User: One proline stands out in this site: it sits on a helix and lies under leucine, isoleucine and serine side chains of a nanobody. The target is a DUF1858 domain-containing protein from a Marinimicrobia bacterium. What makes a nanobody better against it? Both chains are numbered sequentially.

Target sequence: MDLSPEITIEELVERYPELVGPLSEEGIVCLVCGEPTWGTLRDKIEEKGLDVGRIMMKLKQYLRESRGKI

Starting nanobody: QVQLVESGGGLVQAGGSLRLSCAASGSVSRISGAGWYRQAPGKQREVVATSYSGEPAEYADSVKGRFTISRDNDKNTVDLQMNNLKPEDTADYYCRALLLLEGGGIAYYWGQGTQVTVSS

Predicted starting complex, target first:
């Protein structure tokens, strides 16, 4: 699944592990005892009272910069 | 010690082929994604090819159709097959990989580079 708010944390960690750090900066925990947390990225953003649109923009930009544009 | 070790560089005539290999060593659980980059003398480093989990491989326009990136998750290697080489492909080639470590760490690593020289 492409990066969207509907991605599960399990799939996010599998496909986009470099986002674990940026999400932690926002207070969103993706790994507990080495295991992905339950739920979707949207669920985690909203339970922290954060704006989904803002977080998604930050993550997509971070991903582009981390992986180098061709 | 976690490191990326590159091999396969050298001198080749135009029209020839080379296969670069990049091996992750140390306590590495897997390679989640990787890319090959190059830097010619006096030029900026540029991305050549990338391969990330869940994404199709991507290539710079200048190498599309001639180069192929592949990953071997059993060997923790990332290869770049370079065909129909041209003098303008002459550069230092660098591997960069996103490694998941056995201790749970997640980080990008750079290789030391391997020189490719294509003579006309």
């Amino acid at each position: 699944m492409d990066l969207s708010p509907e991605i599960t944390i399990e799939e996010l960690v599998e496909r986009y592990p470099e986002l674990v750090g940026p999400l932690s900066e926002e207070g969103i925990v993706c790994l507990v005892c080495g295991e992905p947390t339950w739920g979707t990225l949207r669920d985690k953003i909203e339970e922290k009272g954060l704006d989904v649109g803002r977080i998604m923009m930050k993550l997509k930009q971070y991903l582009r910069e981390s992986r180098g544009k061709i | 010690q976690v490191q990326l070790v590159e091999s396969g560089g050298g001198l080749v005539q135009a029209g020839g082929s080379l296969r670069l290999s990049c091996a992750a060593s140390g306590s590495v659980s897997r390679i989640s994604g990787a890319g090959w980059y190059r830097q010619a003398p006096g030029k900026q480093r540029e991305v050549v090819a990338t391969s990330y989990s869940g994404e199709p491989a991507e290539y710079a326009d200048s190498v599309k159709g001639r180069f192929t990136i592949s990953r071997d998750n059993d060997k923790n290697t990332v290869d770049l097959q370079m065909n129909n080489l041209k003098p303008e492909d002459t550069a230092d080639y660098y591997c960069r990989a996103l490694l998941l470590l056995e201790g749970g760490g997640i980080a990008y690593y750079w290789g030391q580079g391997t020189q490719v020289t294509v003579s006309s």

Model: That proline is the target's Pro17. A word of caution first: the structures and the direction of every binding change here are computed, and no measurement has confirmed them. In the modelled starting complex, the binder's Leu98, Leu100 and Ile106, all in CDR3, and Ser32 in CDR1 pack against Pro17. Around them, Arg30 forms a salt bridge with the target's Glu14, Arg96 and Tyr108 hydrogen-bond to the backbone of Ser66, Tyr52 lies on Arg67, and the framework residue Val47 meets Ile70.

User: Take a candidate with two changes in CDR2, Gly54 to Tyr and Glu58 to Lys. In the parent sequence Gly54 only brushes the target's Arg15, and Glu58 has a similarly slight contact with Ile70. What happens?

Model: The pair comes out far ahead in the prediction, so both changes are carried forward. Tyr54 now packs on Glu14 and Arg15 and hydrogen-bonds to Glu14, while Lys58 packs on Ile70. Binder Tyr108 also gains packing on Glu18. Probably the larger side chains help by covering surface that glycine cannot reach, but the two arrive together, so neither can claim the gain.

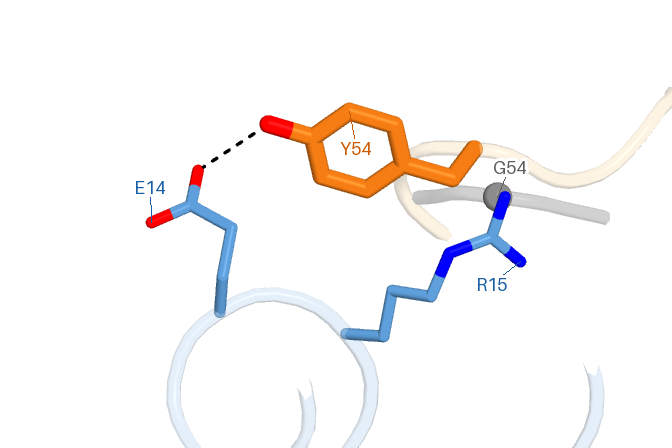
Gly54 to Tyr beside the target's Glu14 and Arg15, with the old side chain in gray, the new one in orange and the target's residues in blue. Here and below, any dashes link polar atoms that lie close in one sampled model; the text counts only contacts that most of the models share.

User: Now CDR3, with Tyr108 to Leu. The tyrosine hydrogen-bonds to Glu18 and to the backbone of Ser66, and packs on both residues. Does a purely greasy side chain serve there?

Model: By the score this candidate is far inferior, and Tyr108 stays. The model finds no placement of Leu108 that can be trusted, so its contacts can't be read. A likely reason is that leucine cannot form the side-chain hydrogen bonds that tyrosine makes.

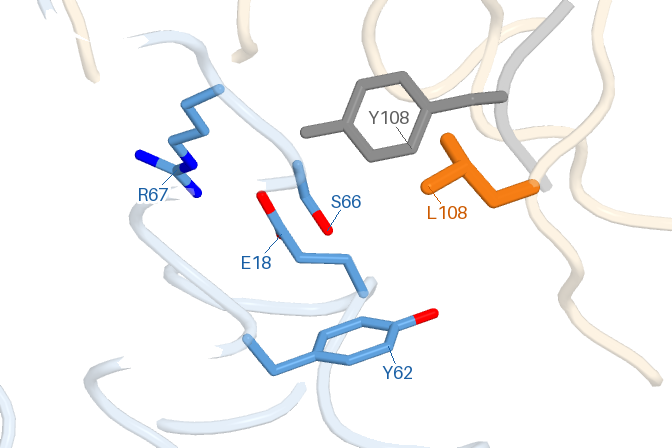
Tyr108 to Leu, shown with the target's Glu18, Tyr62, Ser66 and Arg67.

User: Glu55 in CDR2 sits near the target's Asp2, and both are negative. What does Glu55 to Ile do?

Model: It is predicted to impair binding severely, so the parent sequence keeps Glu55. The position of Ile55 is uncertain in the model. Removing a like charge might have been expected to help, and the one contact noted for Glu55 doesn't explain why it fails to.

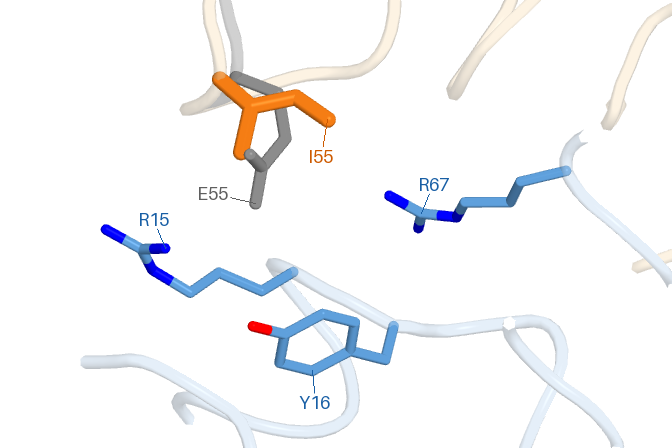
Glu55 to Ile, laid onto the earlier design's pose, with the target's Arg15, Tyr16 and Arg67.

User: Back to Tyr108, with its hydrogen bonds to Glu18 and the Ser66 backbone. Phenylalanine keeps the ring and drops only the hydroxyl. How does Tyr108 to Phe fare?

Model: This candidate, too, lands far behind in the prediction, and the change is dropped. Phe108 has no reliable modelled pose. Since the aromatic ring is retained, the missing polar group is the plainest suspect.

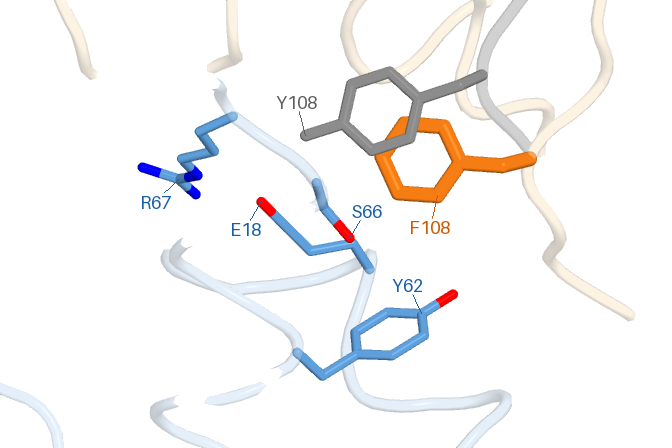
Tyr108 to Phe, shown with the target's Glu18, Tyr62, Ser66 and Arg67.

User: What if the same Tyr108 to Phe comes with Thr50 to Pro in CDR2? Thr50 touches Arg67 and Ile70 only lightly.

Model: The double change is far inferior by the score, and the parent sequence is kept. Neither new residue is placed with confidence. Phe108 alone already carries a large predicted penalty, so this candidate can't show what Pro50 contributes.

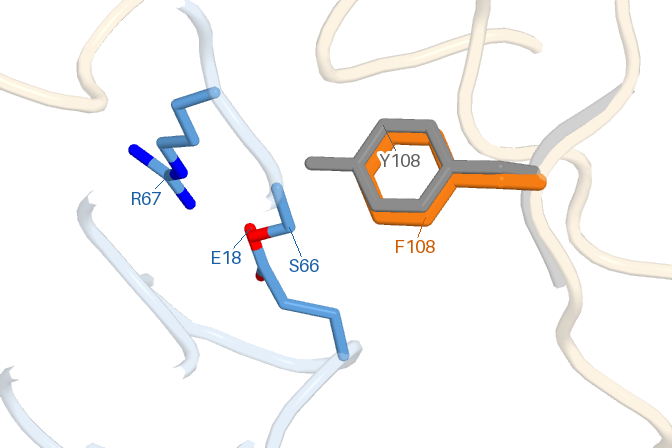
Tyr108 to Phe, laid onto the earlier design's pose, with the target's Glu18, Ser66 and Arg67.

User: Consider Tyr52 in CDR2, which packs on the target's Arg67. Tyr52 to Asp would put a negative charge near a positive one. Does the charge make up for the lost ring?

Model: Not in the prediction, which puts this candidate a long way behind; Tyr52 remains. No dependable contact can be read for Asp52. Aspartate is much smaller than tyrosine, so the likely loss is the broad surface that covered Arg67.

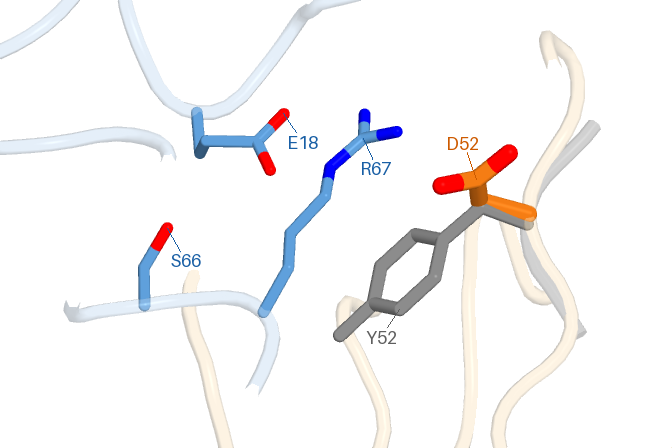
Tyr52 to Asp, laid onto the earlier design's pose, with the target's Glu18, Ser66 and Arg67.

User: In CDR1, Ser32 lightly touches Glu14 and Pro17. Ser32 to Leu offers the proline more hydrophobic surface. Is that useful?

Model: Binding is predicted to be greatly impaired, so the serine stays. The model is unsure where Leu32 goes. Perhaps the bulkier side chain doesn't fit a spot where serine sits close to both a charged residue and the proline.

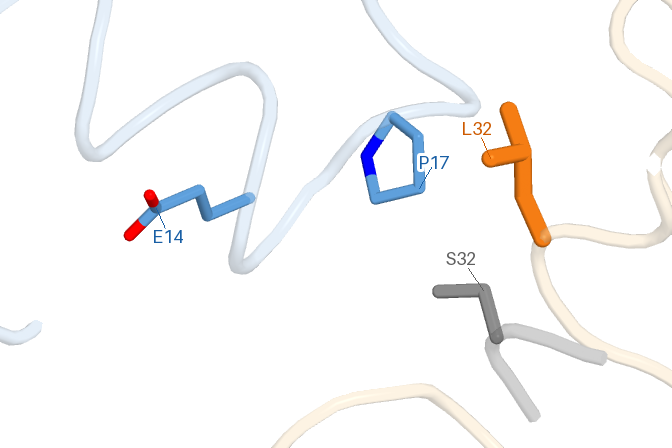
Ser32 to Leu, shown with the target's Glu14 and Pro17.

User: Lys58, one of the two CDR2 changes already carried forward, packs on Ile70. Valine is hydrophobic, like the isoleucine. What does Lys58 to Val give?

Model: A candidate far inferior to its parent by the score, so Lys58 is retained. Val58 has no steady contact with the target, and the neighbouring Val47 loses its packing on Ile70 as well. Tyr54 does gain a hydrogen bond from its own backbone to Arg15, but that doesn't rescue the prediction. Valine is probably too short to reach what the long lysine chain covers.

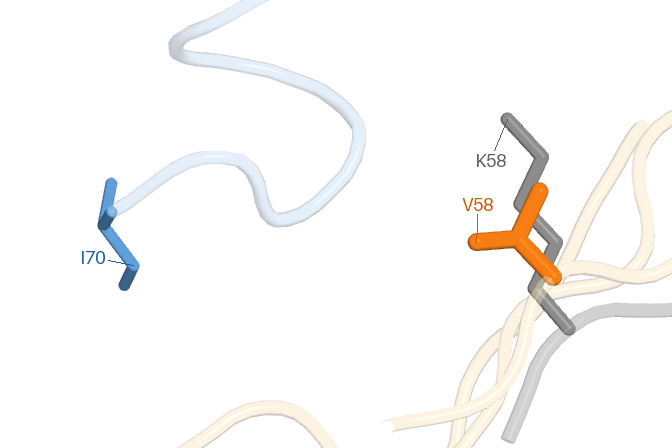
Lys58 to Val, shown with the target's Ile70.

User: Thr50, also in CDR2, has only slight contact with Arg67 and Ile70. Could Thr50 to Phe fill in more of that surface?

Model: The prediction puts it far behind, and Thr50 is kept. Phe50 isn't confidently positioned, so no gain in contact can be claimed. Its bulk is a reasonable suspect, though the contacts alone don't prove it.

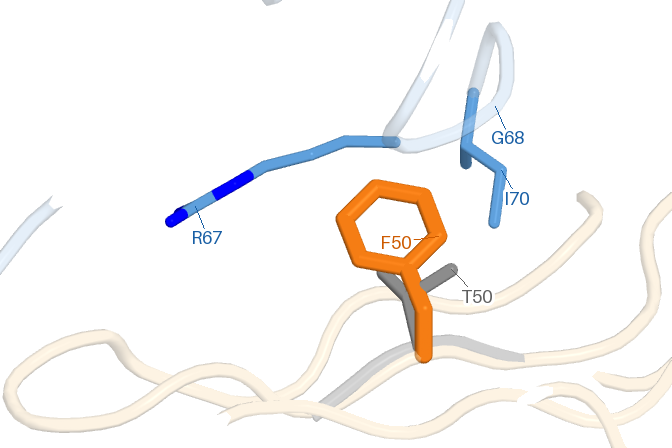
Thr50 to Phe, laid onto the earlier design's pose, with the target's Arg67, Gly68 and Ile70.

User: And a smaller hydrophobic residue there, Thr50 to Leu, against the same light contacts with Arg67 and Ile70?

Model: This change is also expected to impair binding by a wide margin, and the parent sequence is unchanged. Here the new contact is visible: Leu50 packs on Ile70, as one might hope. The contacts therefore don't explain the result, which is a useful warning that an added hydrophobic contact need not mean a better predicted binder.

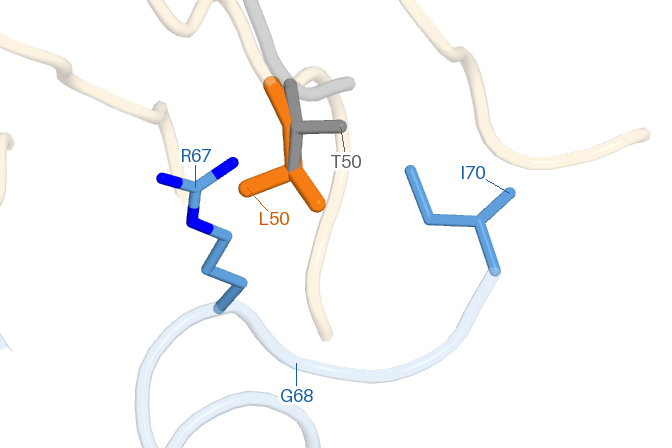
Thr50 to Leu, shown with the target's Arg67, Gly68 and Ile70.

User: Tyr52 packs on Arg67. Tyr52 to Trp keeps an aromatic residue and enlarges it. Better cover for the arginine?

Model: Far worse by the score, so the tyrosine holds its place. Trp52 has no pose worth trusting. An aromatic ring is evidently not enough by itself in this model, and tryptophan's extra size may be the trouble.

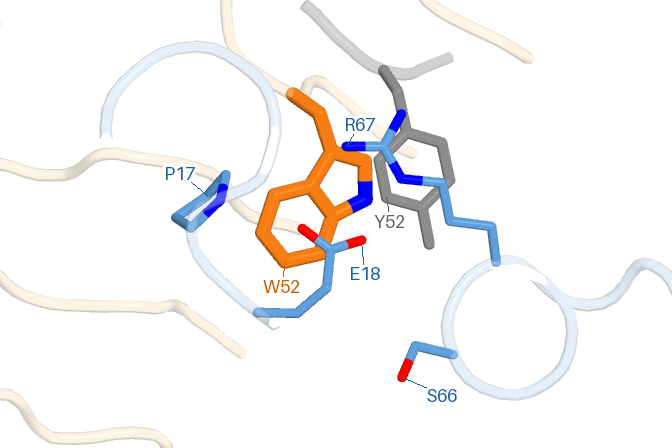
Tyr52 to Trp, shown with the target's Pro17, Glu18, Ser66 and Arg67.

User: Next, a pair: Ser32 to Asn in CDR1 and Tyr54 to Lys in CDR2. Ser32 lightly touches Glu14 and Pro17; Tyr54 packs on Glu14 and Arg15 and hydrogen-bonds to Glu14. Lysine could attract the glutamate, but the arginine is right beside it.

Model: The pair trails far behind in the prediction, and neither change is kept. Both new side chains are left without a firm position. Lysine gives up the aromatic surface and brings a positive charge close to Arg15, which may hurt, but the blame can't be divided between the two changes.

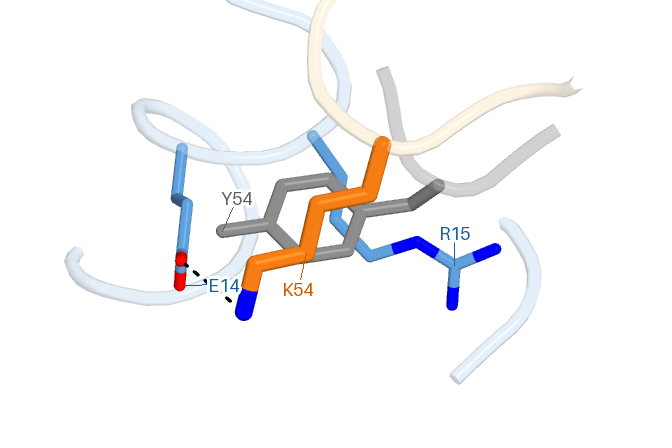
Tyr54 to Lys, shown with the target's Glu14 and Arg15.

User: Leu100 in CDR3 packs on Pro17. Leu100 to Val trims that side chain slightly. Does the proline lose its cover?

Model: No, and this candidate is predicted to improve binding, by a clear rather than a dramatic step. Val100 is carried forward. It still packs on Pro17, Ser32 now packs there too, and Arg30 gains a hydrogen bond to the backbone of Val13. One inference is that the smaller side chain lets its neighbours settle more closely.

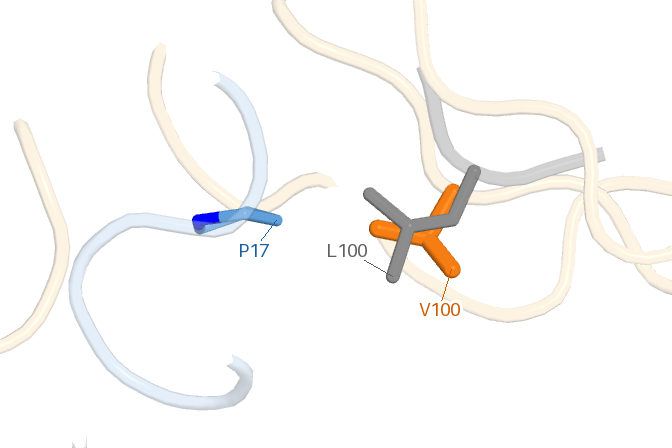
Leu100 to Val, shown with the target's Pro17.

User: With Val100 in place, Tyr108 hydrogen-bonds to Glu18 and to the Ser66 backbone, and packs on Ser66. What about Tyr108 to His, which is smaller but still aromatic and polar?

Model: Histidine is superior by the score, again by a clear margin, and joins the parent sequence. His108 keeps the hydrogen bond to the Ser66 backbone and the packing on Ser66, while the bond to Glu18 disappears. The likely reading is that a polar ring able to hold Ser66 matters more here than the link to Glu18.

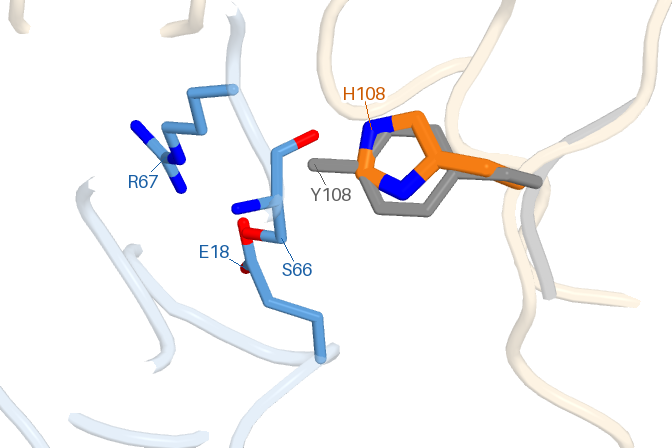
Tyr108 to His, shown with the target's Glu18, Ser66 and Arg67.

User: Now two tyrosines of CDR2 change together, Tyr52 to Val and Tyr54 to Gln. Tyr52 packs on Arg67. Tyr54 packs on Glu14 and Arg15, hydrogen-bonds to Glu14, and makes a backbone hydrogen bond to Arg15.

Model: The prediction is strongly unfavorable, so both tyrosines stay. Neither replacement has a settled pose. Two aromatic surfaces vanish at once, a plausible cause, although the candidate can't say which loss weighs more.

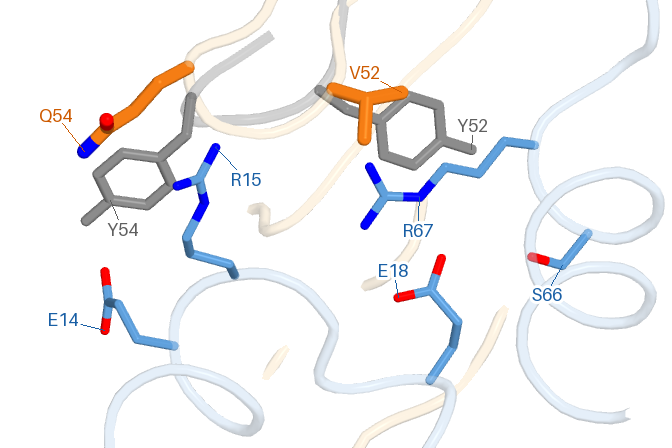
Tyr52 to Val and Tyr54 to Gln, laid onto the earlier design's pose, with the target's Glu14, Arg15, Glu18, Ser66 and Arg67.

User: Another pair: Thr50 to Gly in CDR2 and Leu98 to Ile in CDR3. Thr50 now packs on Ile70, and Leu98 packs on Pro17 and Glu18. Leucine to isoleucine looks mild.

Model: Even so, the candidate is far inferior by the score, and the parent sequence stands. The model gives no confident position for Gly50 or Ile98. Glycine has no side chain to offer Ile70, but whether that or the reshaped residue 98 does the damage is unresolved.

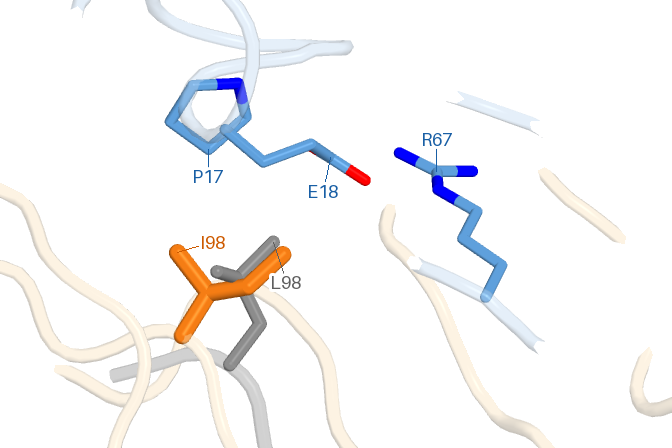
Leu98 to Ile, shown with the target's Pro17, Glu18 and Arg67.

User: Then Ser32 to Tyr in CDR1 with His108 to Ser in CDR3. Ser32 packs on Pro17; His108 packs on Ser66 and hydrogen-bonds to its backbone.

Model: This combination is predicted to impair binding heavily, and both changes are set aside. The new contacts can't be read reliably. Serine is polar but lacks histidine's ring, and Tyr32 is far bulkier than serine; either could matter.

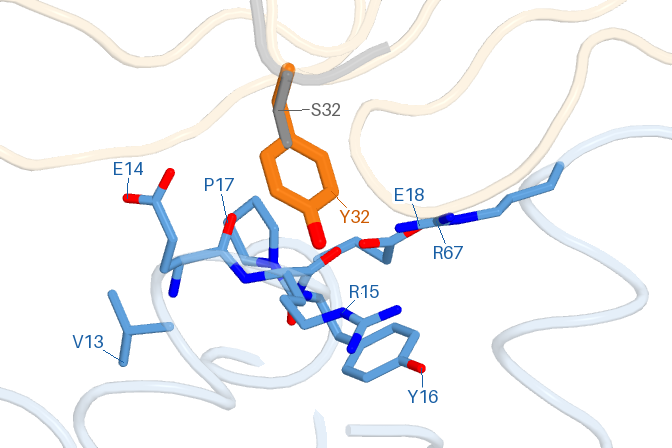
Ser32 to Tyr, laid onto the earlier design's pose, with the target's Val13, Glu14, Arg15, Tyr16, Pro17, Glu18 and Arg67.

User: And Thr50 to Ile with Tyr52 to Arg, both in CDR2? Thr50 packs on Ile70 and Tyr52 on Arg67.

Model: It falls far behind in the prediction, leaving the parent sequence as it is. Both new side chains are poorly defined in the model. Arg52 would face Arg67 with the same charge, a likely handicap, but Ile50 changes at the same time.

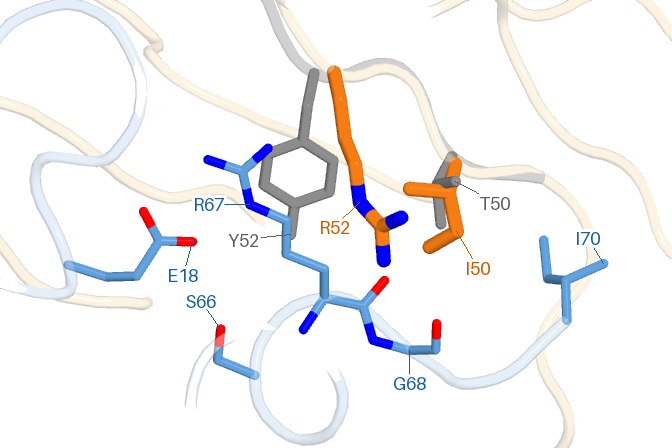
Thr50 to Ile and Tyr52 to Arg, laid onto the earlier design's pose, with the target's Ser66, Arg67, Glu18, Gly68 and Ile70.

User: Which sequence is the best overall?

Model: The parent sequence as it now stands, with Tyr54, Lys58, Val100 and His108. It is predicted to bind far better than the starting nanobody, and its modelled interface is confident.

Best nanobody: QVQLVESGGGLVQAGGSLRLSCAASGSVSRISGAGWYRQAPGKQREVVATSYSYEPAKYADSVKGRFTISRDNDKNTVDLQMNNLKPEDTADYYCRALLVLEGGGIAHYWGQGTQVTVSS

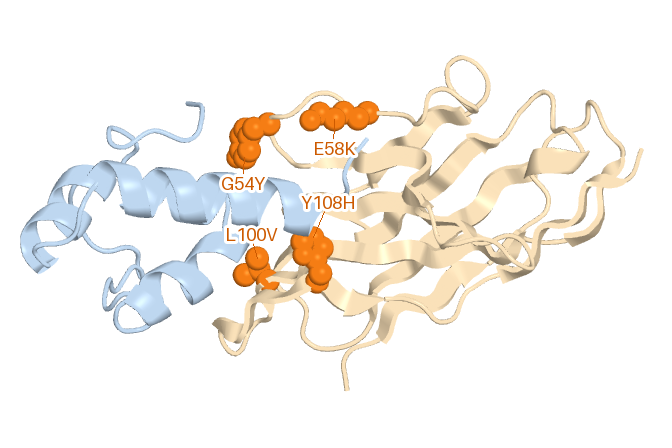
The whole final complex, with the target in pale blue, the binder in pale orange and the side chains that differ from the start as orange spheres.

User: So what does this target want from a binder?

Model: The predictions favor a compact hydrophobic cluster over Pro17: Leu98, Val100 and Ile106, with small Ser32 beside them. Trimming residue 100 helps, while every larger residue tried at 32 loses, though only leucine was tested alone. At 108 they favor a polar aromatic residue that holds the Ser66 backbone, where Arg96 also bonds; leucine and phenylalanine each fail alone.

In CDR2, Tyr52 suits Arg67 better than any replacement tried, with aspartate and tryptophan failing alone. Tyr54 covers Glu14 and Arg15, but its value is never isolated from other changes. Glu55 is worth keeping: in the final model it forms a salt bridge with Arg15, despite lying near Asp2. Thr50 should stay modest in size, since phenylalanine and leucine both lose alone. Lysine at 58 beats valine, though its contact with Ile70 is not among the final model's main ones.

What to avoid, then, is adding bulk or grease simply because a target residue is nearby, or giving up polar groups that hold Ser66. All of this remains a prediction until binding is measured.